Design review of a minibinder against a Helicobacter periplasmic protein

A tyrosine on a target helix is the landmark of this site, a broad aromatic side chain set among leucine, methionine and alanine neighbours. The target is a periplasmic protein from Helicobacter, possibly a single domain of it, and the binder is a 65-residue miniprotein.

Target sequence: MKKALFFLCVIGLSLAQDSDINSHLSKNSAMLKNYYLAVKKQSANAQYVRFRDFFLIDTKSYYALSPQEKKSLASSLLVMIAIYKRSKPLYSDFGGVSMDGILAEDIDDRRAKTFHYRFDGRYYTDLQNLKKSHILYAYCSLPGFNRCVLLGIGEEW

Starting binder: SREEEIREFFDDMLEQNVEQLGRLYEQPDPDMSPEEAREEYQRDLEALKKASEAVRDFFIELVNQ

Co-folded model of the target and the binder:
């Protein structure tokens, strides 16, 4: 009994030590990728997707909308977004951490537009330790991405 | 089942996302009154829950086709 409890503690410690990235953020990366790509496919067949009383759209589709279309979507917009961190610095601001990134769809586009994304400050180390192969999945508020909720981290496509 | 996997994934993710949103509002913009911060938090919280439910339900519908 006491040795079995000790072994369970050792297993727990091994899991906690096994990640440059918070293991919670990476455990469902394949499922996050599948969900993001399905949302993107739905958006690519229309300029935006309405689910019940909420608009769901990828970021590229959102930026393709006319000003009138953006205005009609109202203030309650969150976008499901896949982000590639292009630049090195992180910024701390009001309990958050911000980074510059591009849309993951644009990773091979040298002219890709860079946006500033703000996340919960507890993820500072995880964002600092991102590797070149990593993609972030998030819900971000529009228009400025001032409130991004990090869904998880996965491998590039 | 695939539906059970989707529900478990989104339930777990939503719980963590709600915690993140709460932490983002622990230190609101100093120019924002406490009442304004609370109202914005409640709007963002409602939008987060609706977004999570909408994406979850979309996938459940997709896998059942």
């Amino acid at each position: 009994m006491k040795k079995a409890l000790f072994f369970l503690c050792v297993i727990g410690l091994s899991l906690a030590q096994d990640s440059d990235i918070n293991s919670h953020l990476s455990k469902n990366s394949a499922m996050l990728k599948n969900y993001y790509l399905a949302v993107k496919k739905q958006s690519a067949n229309a300029q935006y997707v309405r689910f019940r009383d909420f608009f769901l759209i990828d970021t590229k589709s959102y930026y393709a909308l006319s000003p009138q279309e953006k205005k009609s979507l109202a203030s309650s917009l969150l976008v499901m977004i896949a982000i590639y961190k292009r630049s090195k610095p992180l910024y701390s601001d009001f309990g958050g951490v911000s980074m510059d990134g591009i849309l993951a769809e644009d990773i091979d586009d040298r002219r890709a537009k860079t946006f500033h994304y703000r996340f919960d400050g507890r993820y500072y180390t995880d964002l600092q330790n991102l590797k070149k192969s990593h993609i972030l999945y998030a819900y971000c508020s529009l228009p400025g991405f001032n409130r991004c909720v990090l869904l998880g981290i996965g491998e590039e496509w | 089942s695939r539906e059970e996997e989707i529900r478990e994934f989104f339930d777990d993710m939503l719980e963590q996302n709600v915690e993140q949103l709460g932490r983002l509002y622990e230190q609101p913009d100093p120019d924002m009154s406490p009442e304004e911060a609370r109202e914005e938090y409640q709007r963002d919280l409602e939008a987060l829950k609706k977004a999570s439910e909408a994406v979850r339900d979309f996938f459940i519908e997709l896998v059942n086709q």

In the starting design, the binder's Phe9, Phe10 and Phe59 gather around that tyrosine, Tyr35. Further along the binder's first helix, Gln20, Arg23, Leu24 and Tyr25 meet a more polar target patch that includes Asp120, Tyr123 and Arg147. The second helix lies across the target's Phe51, Phe54, Leu56 and Leu78.

All structures and outcomes here are computed predictions, and none has been checked by experiment. Each step is compared with the baseline, the best design up to that point.

Step 1. With Met13Ala and Asp57Ala on the binder, predicted binding falls below the baseline. Met13, in the first helix, rests against the target's Leu32 and Leu151, while Asp57, in the second, forms a salt bridge with the target's Arg52. Alanine offers neither the reach nor the charge. The variant has no reliable modelled placement, so its new contacts are unknown, and the starting design stays.

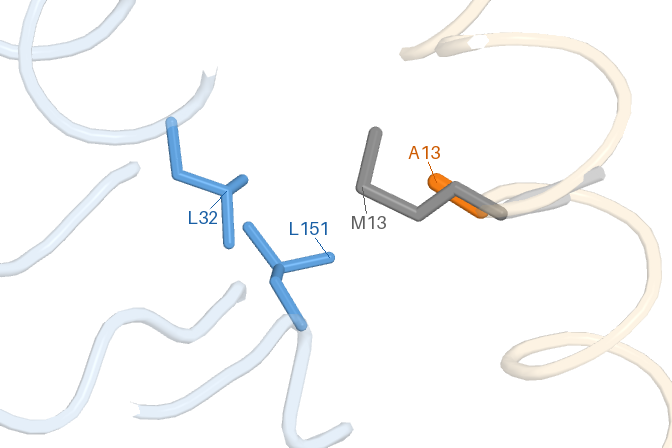
Met13Ala is overlaid on the baseline pose, with the old side chain in gray, the new one in orange and the target's Leu32 and Leu151 in blue. Dashes in these pictures mark polar contacts in a single prediction; some don't hold up in repeat predictions, and the text doesn't count them.

Step 2. The binder bearing Phe9Trp, Gln20Tyr and Ala54Asp is predicted to underperform the baseline. Phe9 nestles among the target's Asn28, Met31, Leu32 and Tyr35. Gln20 hydrogen-bonds to the target's Tyr123 and the backbone of Leu150, and Ala54 touches the target's Phe51. Larger rings may crowd the first two sites, and aspartate puts charge beside an aromatic surface. Without a dependable pose these remain inferences, and nothing is kept.

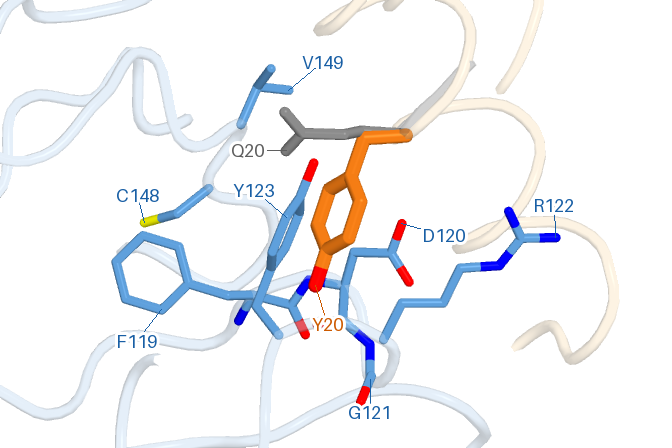
Gln20Tyr is overlaid on the baseline pose near the target's Asp120, Tyr123 and Val149.

Step 3. The Gln20Ala, Phe59Met form of the binder is expected to grip the target less tightly. Alanine cannot make Gln20's hydrogen bonds or match its packing on the target's Asp120 and Val149. In the second helix, methionine replaces a ring that lies against the target's Tyr35 and Ala38. Either loss could matter, but the model cannot place this variant with confidence, and both replacements are dropped.

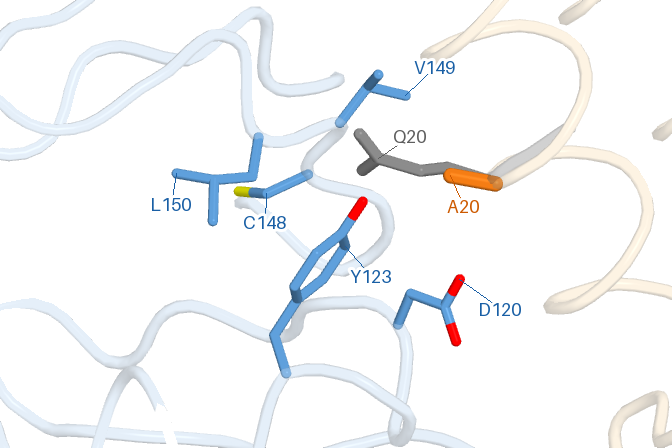
Gln20Ala is overlaid on the baseline pose beside the target's Tyr123, Val149 and Leu150.

Step 4. Predicted binding by the Met13Phe, Gln20Tyr variant trails the baseline. Both replacements put rigid rings in place of flexible side chains on the first helix, one facing the target's Leu32 and Leu151, the other its Tyr123 and Leu150. No trustworthy pose emerges. Tyrosine at binder position 20 has now fared poorly with different partners, which casts suspicion on it without isolating it. The baseline stands.

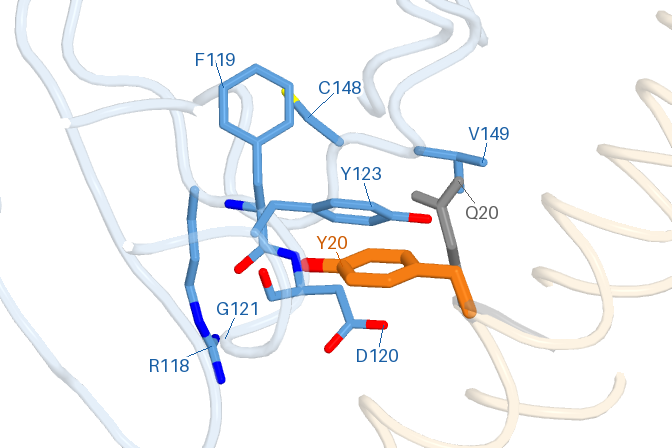
Gln20Tyr is overlaid on the baseline pose among the target's Phe119, Asp120, Tyr123 and Val149.

Step 5. Once Gln16Glu, Pro30Gly and Ser52Val are made, the modelled interaction is undermined. Gln16 hydrogen-bonds to the target's His24, Pro30 in the binder's loop leans on the target's Phe94, and Ser52 only grazes the target's Tyr139. Glycine would remove the proline's packing and loosen the loop, a plausible cost. The variant's position on the target is uncertain, however, so no single cause can be assigned. The set is discarded.

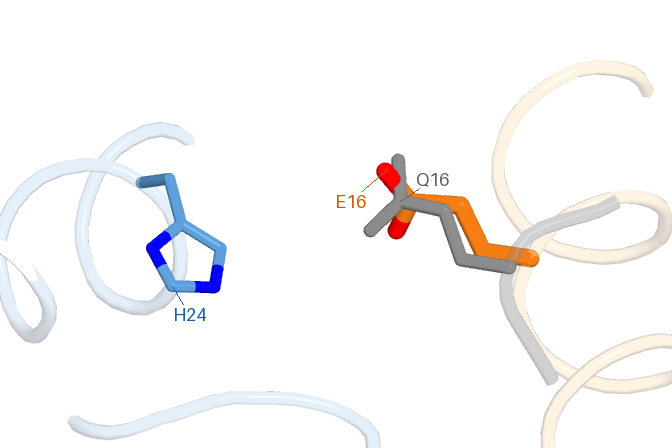
Gln16Glu is shown with the target's His24.

Step 6. Ile6Leu and Arg23Gln on the binder bring predicted binding down from the baseline. Ile6 has only glancing contact with the target's Tyr35, whereas Arg23 forms a salt bridge with the target's Asp120. Neutral glutamine would ease repulsion from the neighbouring target Arg122 but give up that bridge. The lost charge pair is the likelier explanation, though there is no firm pose to confirm it. Neither replacement is retained.

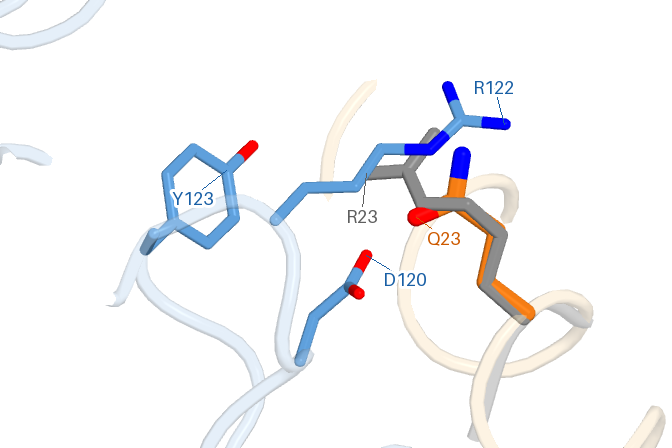
Arg23Gln is overlaid on the baseline pose near the target's Asp120, Arg122 and Tyr123.

Step 7. The binder bearing Gln20Glu and Ala47Glu does worse than the baseline in the prediction. Glutamate keeps glutamine's shape but cannot donate a hydrogen bond, and it would bring negative charge close to the target's Asp120. Ala47, in the second helix, brushes the target's Phe54 and Leu78, an unpromising setting for an acid. Again the placement is unresolved, and the starting design remains the baseline.

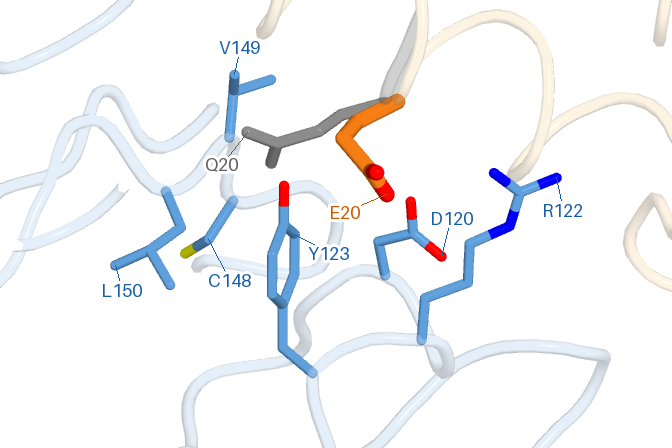
Gln20Glu is overlaid on the baseline pose beside the target's Asp120, Tyr123 and Leu150.

Step 8. The Met13Tyr, Glu53Asp form is predicted to hold the target less tightly. Glu53 scarcely reaches the target's Arg52, so shortening it removes little direct contact, although aspartate is less favourable in a helix. Tyrosine may fit the target's Leu32 and Leu151 less readily than flexible methionine does. The model offers no credible pose, and the pair is set aside.

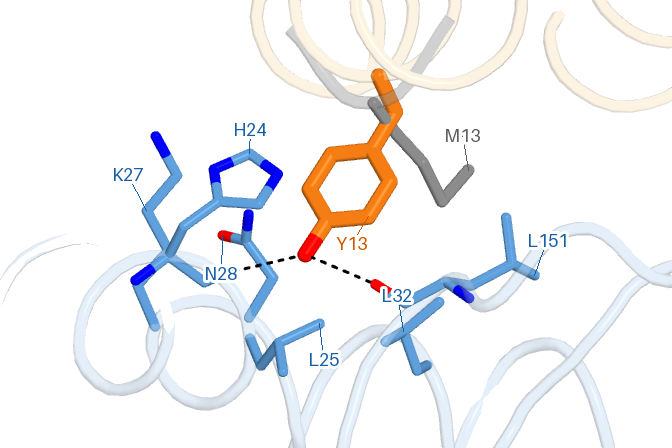
Met13Tyr is shown with the target's Asn28, Leu32 and Leu151.

Step 9. Computed binding by the Gln16Glu, Asp57Leu variant surpasses the baseline. Glu16 still lies against the target's His24 but loses the hydrogen bond, and Leu57 trades the salt bridge with the target's Arg52 for a faint touch. Elsewhere, the binder's Leu48 gains packing on the target's Tyr139 and its Val55 on Tyr35, while its Phe9 loses Tyr35. The local contacts do not explain the gain, but leucine's preference for helices may help seat the second helix. Gln16Glu was also part of step 5, so the outcome depends on what accompanies it. Both replacements carry forward.

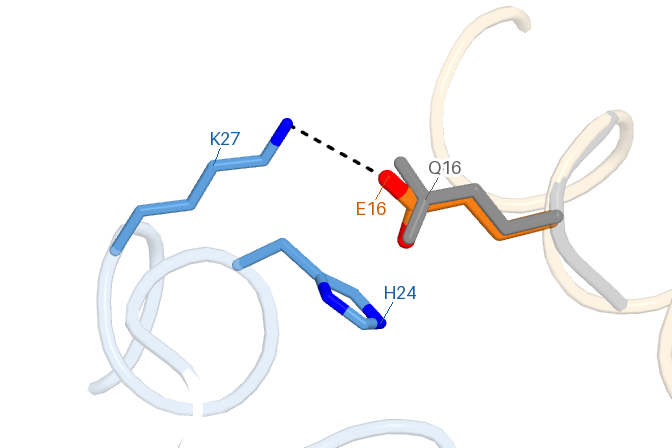
Gln16Glu is shown with the target's His24 and Lys27.

Step 10. Once Asn17Gly and Gln27Asn are made, the predicted interaction is greatly strengthened. Gly17, in the first helix, nearly loses the contact that asparagine makes with the target's Val149. In the loop, Asn27 keeps the target's Phe94 but gives up a hydrogen bond to the backbone of Gly95. The gains lie elsewhere, as the binder's Ile6, Phe9 and Met13 pick up the target's Met31, Tyr35 and Tyr139, respectively. Removing a polar side chain beside Val149 may let the helix settle better, though the two replacements are not separated. This variant becomes the baseline.

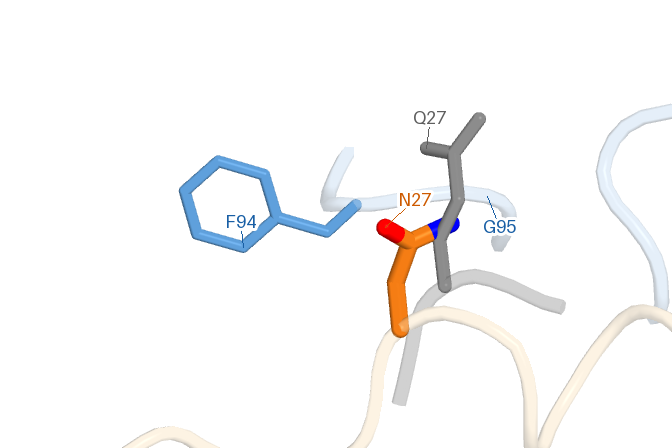
Gln27Asn is shown with the target's Phe94 and Gly95.

Step 11. Ile6Val and Val55Thr on the binder leave predicted binding about level with the baseline. The shorter Val6 mostly withdraws from the target's Met31. Thr55 keeps its packing on the target's Tyr35, adds a hydrogen bond to it, and exchanges Phe51 for Leu56. The binder's Met13 loses the target's Tyr139. The new polar contact may offset the lost packing, and the baseline is unchanged.

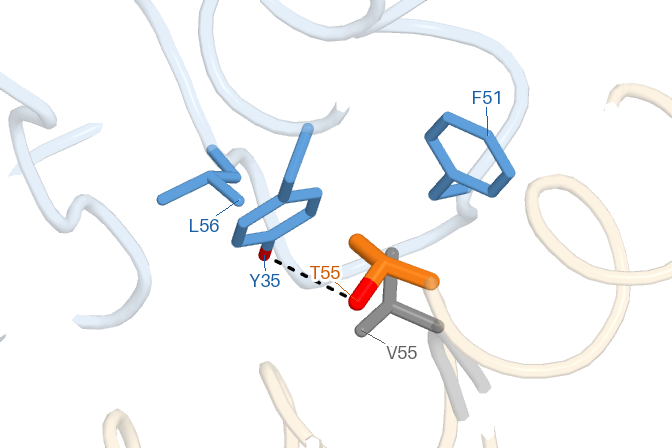
Val55Thr is shown with the target's Tyr35, Phe51 and Leu56.

Step 12. The binder bearing Phe9Met and Met13Phe is expected to underperform the baseline. Met9 keeps the target's Asn28 and Met31 but loses Leu32 and Tyr35. Phe13 keeps the target's Leu151 and turns from Tyr35 and Tyr139 toward Asn28 and Leu32. The second helix gains some aromatic contacts, but the binder's Lys50 loses a salt bridge to the target's Asp53. Exchanging the ring and the methionine thus takes both positions off Tyr35, which may contribute to the decline. The exchange is dropped.

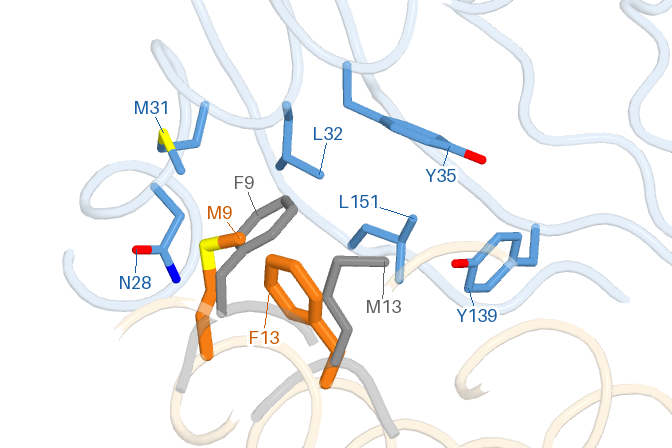
Met13Phe and Phe9Met are shown with the target's Asn28, Met31, Leu32, Tyr35, Tyr139 and Leu151.

Step 13. The Leu24Asp, Ala51Ser, Phe59Leu form grips the target far less tightly in the prediction. Leu24 packs among the target's Arg118, Phe119, Asp120 and Arg147, where aspartate would lose hydrophobic surface and face another acid, despite the nearby arginines. Ser51 adds polarity near the target's Phe54, Leu78 and Tyr139. Leu59 removes a ring from the target's Met31, Asn34 and Tyr35. With no settled pose, the large loss cannot be divided among them, and none is kept.

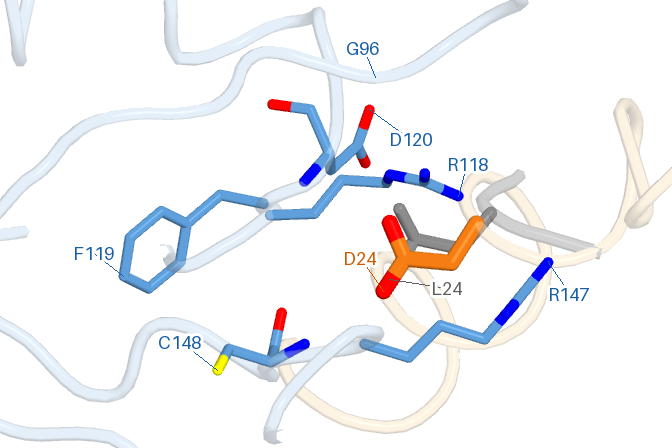
Leu24Asp is overlaid on the baseline pose among the target's Arg118, Phe119, Asp120 and Arg147.

Step 14. Modelled binding by the Phe9Val, Asn27Gln, Phe58Met variant exceeds the baseline. Val9 retains only the target's Tyr35, and the restored Gln27 recovers its hydrogen bond to the target's Gly95 backbone. Met58 keeps the target's Gln42 and shifts from Val49 and Phe51 to Val39 and Leu56. The binder's Val55 gains the target's Val39 and Tyr139, and its Leu48 gains Val149, while the first helix sheds some contacts. Flexible methionine may let the second helix fit more closely. All three carry forward, leaving Gly17 as the only survivor of step 10.

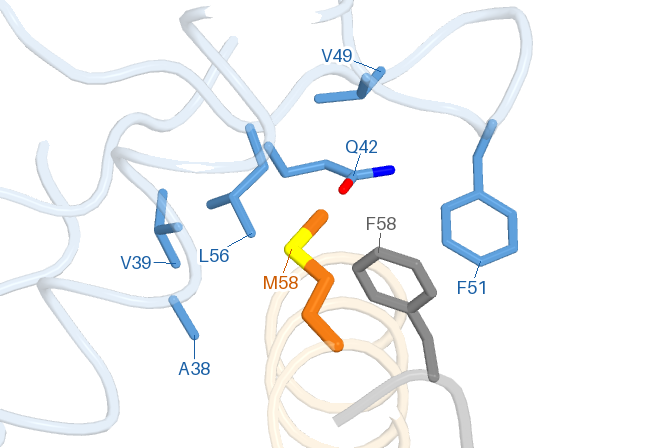
Phe58Met is shown with the target's Val39, Gln42, Val49, Phe51 and Leu56.

Step 15. Once Met58Phe and Val63Ala are made, the computed interaction weakens. Phe58 lies on the target's Tyr35 and Ala38 instead of reaching Val39, Gln42 and Leu56. The binder's Val9, Phe10 and Met13 all move from the target's Tyr35 to Met31. Position 63 makes no lasting target contact with either side chain, so the result points toward methionine at 58, although an effect of Val63Ala on the binder's fold is not excluded. The baseline stays.

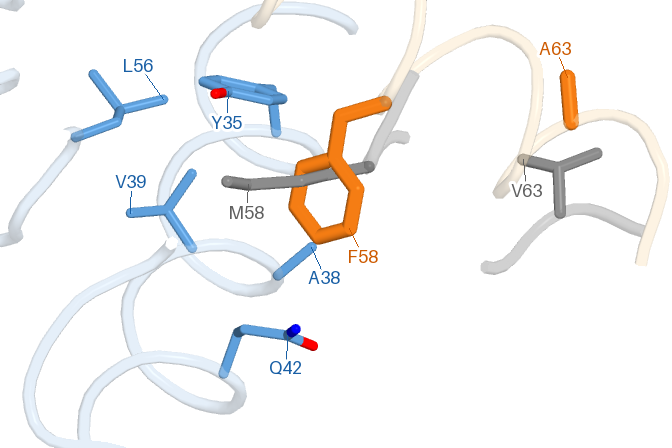
Met58Phe and Val63Ala are shown with the target's Tyr35, Ala38, Val39, Gln42 and Leu56.

Step 16. With Asp44Leu and Gln65Lys on the binder, predicted binding is essentially flat. Leu44, in the second helix, replaces a salt bridge to the target's Arg147 with packing on Ser76, Ser141 and Arg147, apparently an even trade. At the binder's end, Lys65 loses a marginal contact with the target's Lys41. The binder's Val9 and Met13 again move from the target's Tyr35 to Met31, so that shift need not be costly in itself. Neither replacement is adopted.

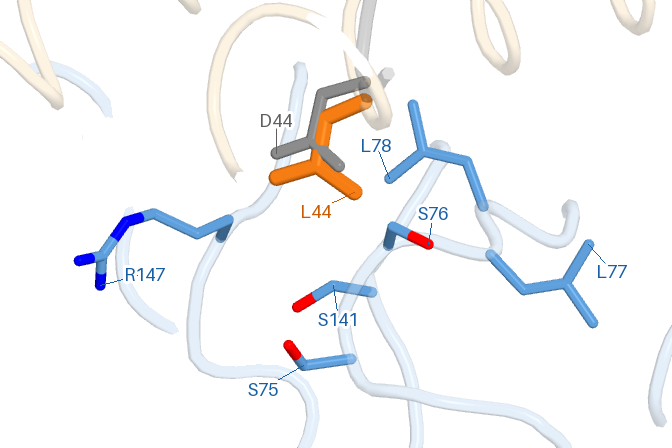
Asp44Leu is shown with the target's Ser76, Leu78, Ser141 and Arg147.

The best design overall comes from step 14. It differs from the start by Phe9Val, Gln16Glu, Asn17Gly, Asp57Leu and Phe58Met, and it is predicted to bind far better, with a confidently modelled interface.

Final binder: SREEEIREVFDDMLEEGVEQLGRLYEQPDPDMSPEEAREEYQRDLEALKKASEAVRLMFIELVNQ

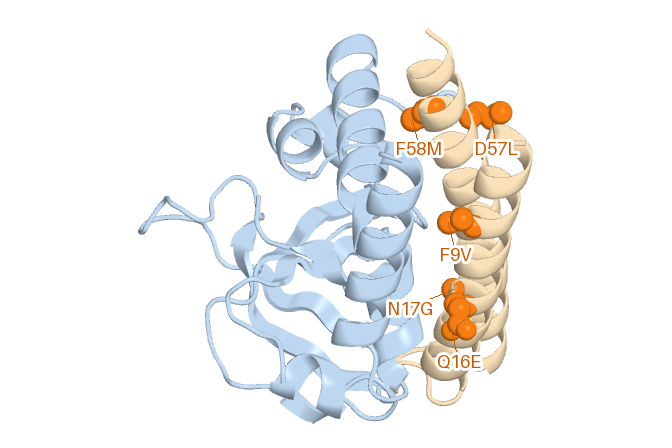
The whole final complex is shown with the target in pale blue, the binder in pale orange and the side chains that differ from the start as orange spheres.

The predictions favor a binder that covers the target's Tyr35 with hydrophobic side chains, here Val9, Phe10, Met13 and Phe59. They also favor a second helix that meets the target's Val39, Leu56, Leu78 and Tyr139 through aliphatic residues such as Leu48, Ala51, Val55 and Met58. Methionine looks preferable to a ring at binder positions 13 and 58, and the best design pairs glycine at 17 with glutamate at 16 and leucine at 57.

At the polar patch, the favored binder has Gln20 hydrogen-bonding to the target's Tyr123 and Leu150 backbone, Arg23 opposite Asp120, Leu24 and Tyr25 against Arg147, and Gln27 reaching Gly95. Binder position 44 appears to accept an acid or leucine, and position 55 threonine. The predictions argue against replacing Gln20, Met13 or Phe59, neutralizing Arg23, or putting acids at binder positions 24, 47 and 54, although each of these cautions rests on replacements made in combination.